# A nanobody against Dermacentor nucleoredoxin-like protein 2

The target is nucleoredoxin-like protein 2, isoform X3: MADIFKGKSLIKKDGKSFPAEPVLRDKQLICLYFAAQWCPPCRMFTPVLANVYKDAKEDNLAIEVVFISADRNKQDMLNYMRTSHGDWYGLPFDDPLQRRTALPAAGASRGGYSR

The starting nanobody, numbered sequentially like the target, is: QVQLQESGGGLVQAGGSLRLSCAASGNISSGDAMGWYRQAPGKERELVASILGGIILNYADSVKGRFTISRDNAKNTVYLQMNSLKPEDTAVYYCAAHNGIRVGGLYIIPRNNNYWGQGTQVTVSS

The predicted pose of the binder on its target:
């Protein structure tokens, strides 16, 4: 499970980078959060998720969130993380997946990432 | 509940190409994470490439630029196109799936929800 991100880095909202595999290795649940600041349902849901995440971490539950951004640029991604997200991780914007302007999964229910 | 069947392995000369296929059946959706792993004799199994829905998540550094993962959502089939093969690519290649739960924009992957194929041998002669 954690190994699907092996060799990748994850970032926190302050821009600090962490190797992904150690971050995810011990988690019982890994939540991939597909979202963007331009997505109204995402803006409504993200604070709810942040509260749930905070409570889970305070209870020492082995959960982690990895934000996969559909934002159009790094500034928008980091602004979204800083203003609304919990103290979790994201894929770096420079990751080739994040720099694509069209998400292949745009058809999924976008709470997350459909246009 | 999920069955994975690899195909397309075989013997190939260095510099050659192969295309592996992994057909998934059972309780697996086009949104689930899937990937290719390989294990050479006496070595640990390593991730080669991974994909989630239509989003390529990862490639091992050793295969970047040579291998391409893709998915046919209609057939629930994942492919690994392997070009410019080298003798060090010789291994058993395994397909894997991580059966997750989609809740809106979240894709939730429990630790113990992983499935593996039986593997297909790839042998690259020098």
């Amino acid at each position: 499970m954690a190994d699907i991100f092996k060799g990748k880095s994850l970032i926190k909202k302050d821009g600090k980078s962490f190797p992904a595999e150690p971050v995810l290795r011990d988690k019982q649940l890994i939540c991939l959060y597909f979202a963007a600041q331009w997505c109204p349902p995402c803006r409504m849901f993200t604070p709810v998720l942040a509260n749930v995440y905070k409570d889970a971490k305070e209870d020492n539950l082995a959960i982690e969130v990895v934000f996969i951004s559909a934002d159009r640029n790094k500034q928008d991604m980091l602004n979204y993380m800083r203003t609304s997200h919990g103290d979790w991780y994201g894929l770096p914007f420079d990751d080739p997946l994040q720099r694509r302007t069209a998400l292949p999964a745009a058809g999924a229910s976008r709470g997350g990432y459909s246009r | 509940q999920v069955q994975l069947q690899e195909s397309g392995g075989g013997l190939v000369q260095a510099g050659g190409s192969l295309r592996l296929s992994c057909a998934a059946s059972g309780n697996i959706s086009s949104g689930d994470a899937m990937g290719w792993y390989r294990q050479a004799p006496g070595k640990e199994r390593e991730l080669v490439a991974s994909i989630l829905g239509g989003i390529i998540l990862n490639y091992a550094d050793s295969v970047k630029g040579r291998f391409t993962i893709s998915r046919d959502n209609a057939k629930n089939t994942v492919y690994l196109q392997m070009n410019s093969l080298k003798p060090e690519d010789t291994a058993v290649y395994y397909c894997a799936a991580h059966n997750g739960i989609r809740v809106g924009g979240l894709y939730i992957i429990p630790r113990n929800n992983n499935y593996w194929g039986q593997g297909t041998q790839v042998t690259v002669s020098s």

All structures and outcomes here are computed predictions, untested by experiment.

## Glycine in place of Ile55, phenylalanine in place of Gly105, serine in place of Pro110, glutamine in place of Arg111

Put simply, these four mutations leave predicted binding about as before, so the starting design remains the incumbent. In CDR3, Phe105 adds contacts with target Tyr33, Pro41, Cys42 and Phe45, while Gln111 rearranges hydrogen bonds to the target backbone. However, Gly55 in CDR2 gives up target Phe34 and Leu97, and Ser110 only grazes target Leu29. Gains and losses may cancel.

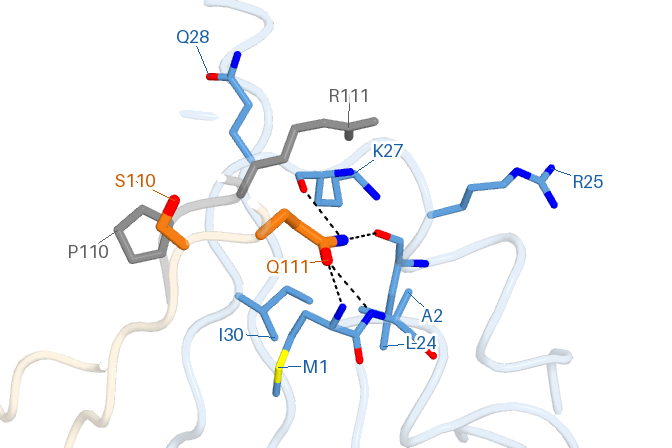
Binder Gln111 and Ser110 near target Met1, Lys27 and Gln28, with old side chains gray, new ones orange and target residues blue. Each close-up shows one of several predicted models, with close polar atoms joined by dashes; some don't hold up in repeat predictions, and the text doesn't count them.

## Aspartate in place of Gly54, valine in place of Ile101, phenylalanine in place of Gly105, aspartate in place of Asn112

The model suggests that these mutations strengthen binding, and this mutant becomes the incumbent. Phe105 keeps glycine's backbone hydrogen bond with target Phe34 and lays its ring against target Tyr33, Pro41, Cys42 and Phe45. Asp54 and Val101 make no lasting contact, and Asp112 only brushes target Gln28. Covering a hydrophobic patch plausibly helps, but the pose also shifts, and no mutation can be credited alone.

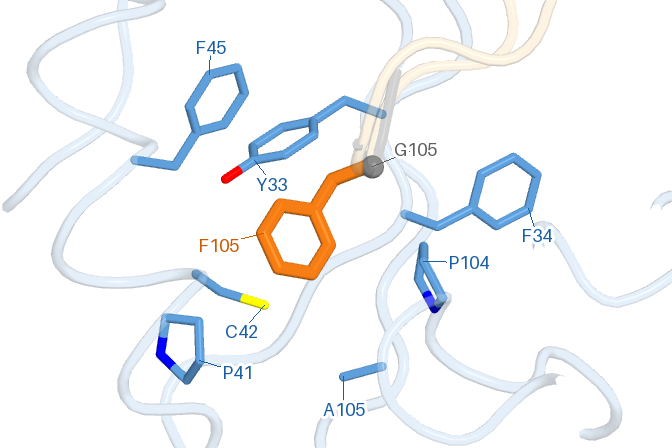
Phenylalanine in place of binder Gly105, beside target Tyr33, Pro41, Cys42 and Phe45.

## Methionine in place of Gly31

When this methionine is introduced, the modelled complex is about as tight, and the incumbent stays. This CDR1 position previously had no stable contact and now reaches target Phe34 and Pro104. Extra hydrophobic contact need not bring a gain.

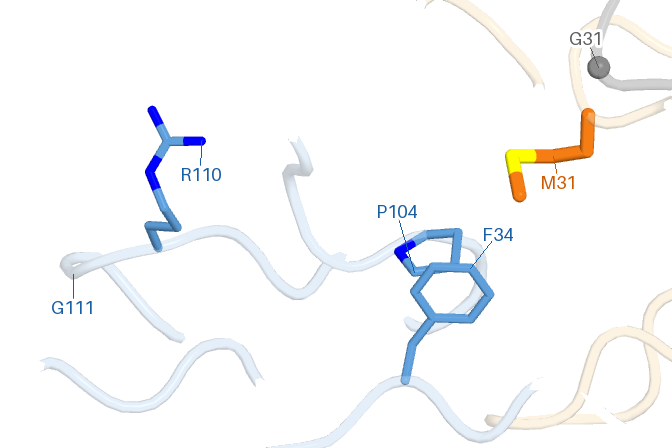
Methionine in place of binder Gly31, near target Phe34 and Pro104.

## Phenylalanine in place of Arg111

Should this mutation be adopted, the target is expected to be held more weakly, so arginine stays. Phenylalanine preserves the packing and backbone hydrogen bond with target Gln28, but loses the bond to target Arg25's backbone. A rigid, bulky ring may suit this polar loop poorly.

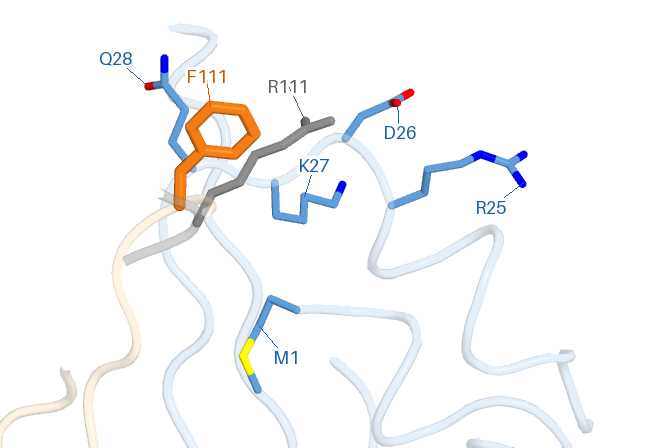
Phenylalanine in place of binder Arg111, near target Arg25 and Gln28.

## Isoleucine in place of Ser29, proline in place of Ile55, tyrosine in place of Arg102, glutamine in place of Tyr107

Against the target, this mutant is predicted to perform on par with the incumbent, which is retained. The pose shifts, Pro55 loosens contact with target Leu97, and neither Ile29 nor Tyr102 engages the target steadily. Gln107 keeps tyrosine's packing and backbone hydrogen bond with target Leu32, suggesting that an aromatic ring is optional here.

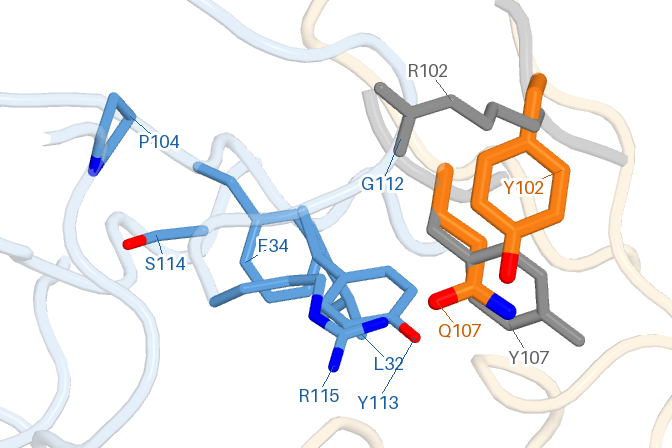
Binder Gln107 and Tyr102, shown with target Leu32, Phe34 and Pro104.

## Aspartate in place of Val101, phenylalanine in place of Arg102, isoleucine in place of Leu106, leucine in place of Tyr107

As a result of these CDR3 mutations, predicted affinity is lost, and the incumbent stands. Yet Phe102 gains target Phe34 and Ala106, Ile106 adds target Cys31 to leucine's hydrophobic contacts, and Leu107 still pairs with target Leu32. Asp101 makes no steady contact. The contacts do not explain the decline.

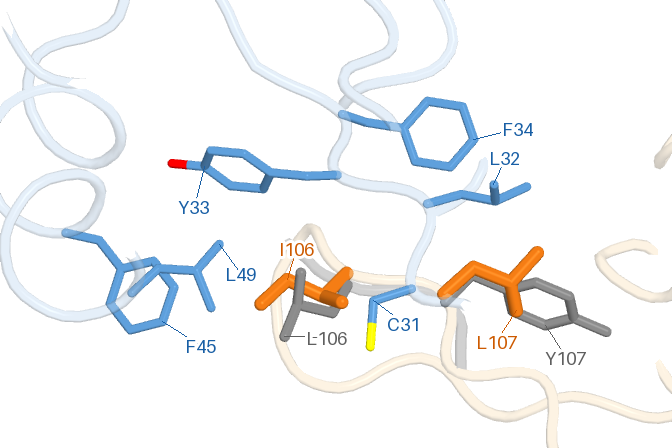
Binder Ile106 and Leu107 against target Cys31, Leu32, Tyr33, Phe45 and Leu49.

## Arginine in place of His98

Put simply, arginine makes the binder stick far more tightly in the prediction, and it joins the incumbent. Histidine at this CDR3 position rested against target Ile4, whereas arginine forms a salt bridge with target Asp3. Its length and dependable positive charge suit that carboxylate, probably explaining the gain. Elsewhere, binder Ile55 gains target Phe34, while binder Ser50 loses its hold on target Ile4.

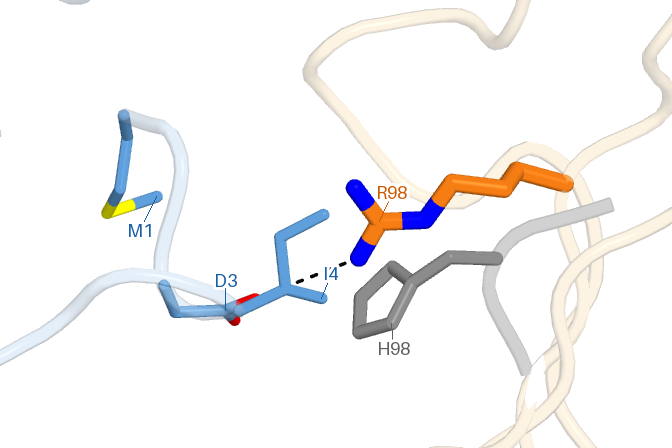
Arginine in place of binder His98, beside target Met1, Asp3 and Ile4.

## Lysine in place of Asn113

The model suggests that lysine greatly weakens binding, so it is discarded. Asparagine at this CDR3 position only grazed target Asp3, and lysine makes no lasting contact. More tellingly, binder Arg98 loses its salt bridge. A second positive charge nearby may disturb that pairing.

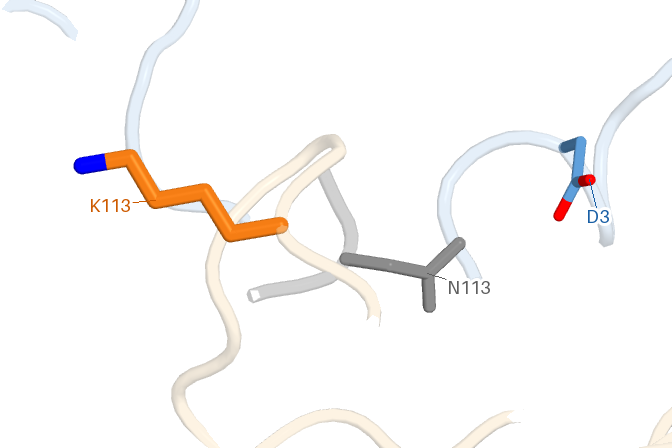
Lysine in place of binder Asn113, shown with target Asp3.

## Threonine in place of Asn58, tyrosine in place of Arg98, leucine in place of Phe105, aspartate in place of Asn113

When these mutations are introduced, the modelled complex is far weaker, and the incumbent stays. Uncharged Tyr98 trades the salt bridge for contact with target Ile4. In CDR2, Thr58 loses the hydrogen bond to that residue's backbone. Leu105 exchanges target Cys39 and Pro41 for Phe45, and Asp113 has no steady contact. The missing salt bridge is a likely contributor, though it is not isolated.

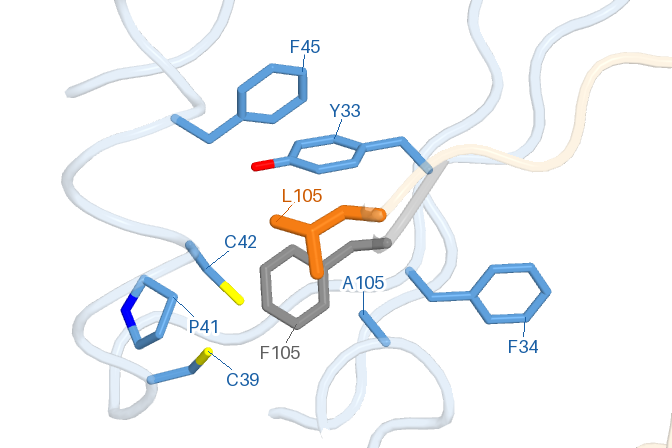
Leucine in place of binder Phe105, near target Tyr33, Cys42 and Phe45.

## Alanine in place of Arg111

Should alanine be adopted, the target is expected to be held about equally tightly, and the incumbent is kept. Arginine's hydrogen bonds to the backbone of target Arg25 and Lys27 disappear, while main-chain pairing with target Gln28 survives. Those side-chain bonds therefore seem dispensable, and phenylalanine's earlier penalty more likely reflects its shape.

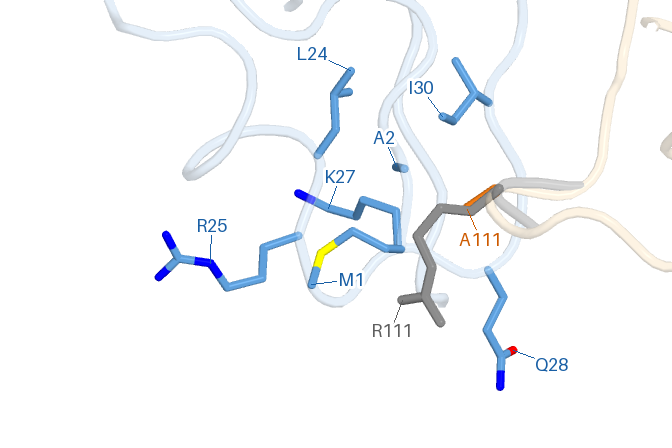
Alanine in place of binder Arg111, near target Ala2, Gln28 and Ile30.

## Asparagine in place of Pro110

Against the target, this mutant is predicted to perform worse than the incumbent, so proline stays. Proline only skimmed target Gln28 and Leu29, whereas asparagine hydrogen-bonds to the first and leans on the second. These contacts do not explain the loss, although proline's ring may help shape CDR3.

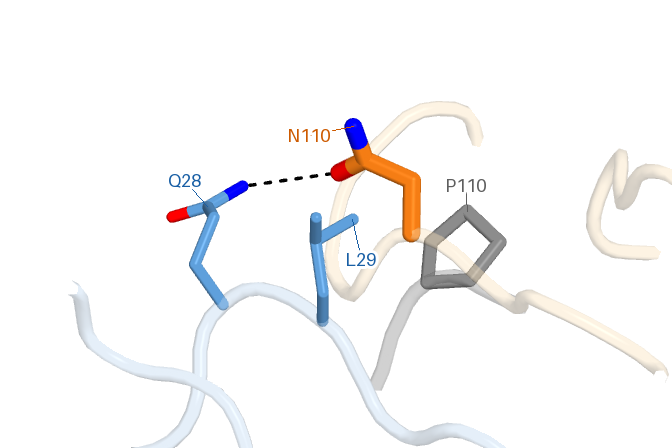
Asparagine in place of binder Pro110, beside target Gln28 and Leu29.

## Glutamate in place of Ser50, leucine in place of Ile55, valine in place of Phe105, isoleucine in place of Pro110

As a result of these mutations, much predicted affinity is lost, and none is kept. The shorter Val105 no longer reaches target Cys39, Pro41 or Cys42. Glu50 brings a charge near hydrophobic target Ile4, Leu55 adds target Leu97, and Ile110 contacts target Leu29 but lacks proline's constraint. Several changes could share responsibility.

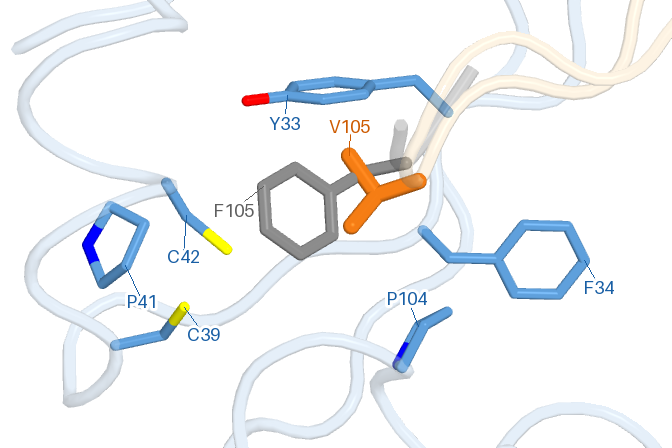
Valine in place of binder Phe105, shown with target Tyr33, Cys39, Pro41 and Cys42.

## Arginine in place of Ile55, aspartate in place of Asn58, isoleucine in place of Tyr107, leucine in place of Arg111

Put simply, these mutations make predicted binding far weaker, leaving the incumbent unchanged. Arg55 approaches target Arg100, which may repel it, and Asp58 loses asparagine's contacts with target Ile4 and Lys8. Ile107 and Leu111 keep their main-chain pairing but lose, respectively, target Pro104 and arginine's side-chain hydrogen bonds. The individual costs cannot be separated.

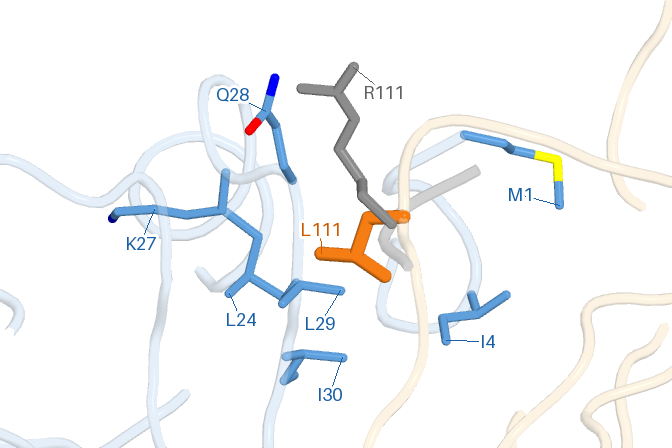
Leucine in place of binder Arg111, beside target Lys27, Gln28, Leu29 and Ile30.

## Histidine in place of Leu52

The model suggests that histidine greatly weakens binding, so leucine stays. In CDR2, leucine lightly touched target Leu32 and Phe34, whereas histidine hydrogen-bonds to the backbone of target Ala102. The pose shifts, and binder Leu47, Ile55 and Asn58 all lose interactions. The polar ring apparently fits this hydrophobic spot poorly.

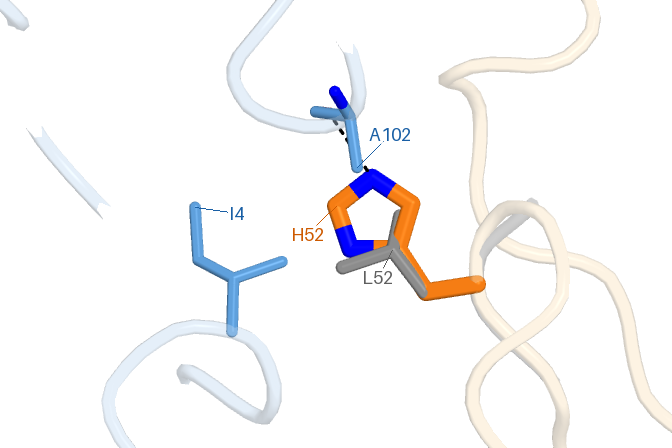
Histidine in place of binder Leu52, near target Ile4 and Ala102, with the old binder overlaid on the new pose.

## Leucine in place of Ile55

When this leucine is introduced, the modelled complex is essentially no different, and isoleucine is retained. Both rest against target Phe34, as expected of similar hydrophobic side chains. Binder Phe105 loses target Cys39 without evident cost.

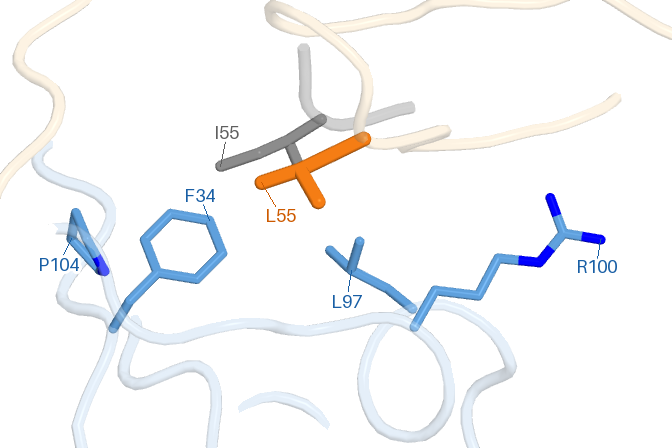
Leucine in place of binder Ile55, near target Phe34 and Leu97.

## What this target wants from a binder

The best design carries Asp54, Arg98, Val101, Phe105 and Asp112, and is predicted to bind far better than the starting nanobody: QVQLQESGGGLVQAGGSLRLSCAASGNISSGDAMGWYRQAPGKERELVASILGDIILNYADSVKGRFTISRDNAKNTVYLQMNSLKPEDTAVYYCAARNGVRVGFLYIIPRDNNYWGQGTQVTVSS

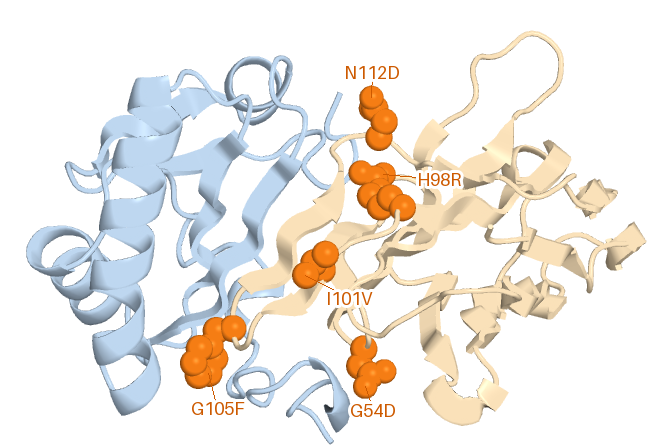
The final complex, with the target pale blue, the binder pale orange and mutated side chains as orange spheres.

The predictions favor a CDR3 whose residues 105, 107, 109 and 111 pair by backbone hydrogen bonds with target Phe34, Leu32, Ile30 and Gln28. Hydrophobic binder Leu106 and Ile108 cover target Cys31 and its surroundings. A large hydrophobic side chain at binder position 105 appears to suit target Tyr33, Pro41 and Cys42, although its benefit is never isolated.

The clearest preference is for arginine at binder position 98, opposite target Asp3, which framework Tyr37 also hydrogen-bonds. The predictions further favor keeping binder Asn58 against target Ile4, leucine at 52 and proline at 110. Binder position 55 accepts isoleucine or leucine, and 111 tolerates alanine. They disfavor lysine at 113, histidine at 52, asparagine at 110 and phenylalanine at 111, and they give no assurance that an added contact will help.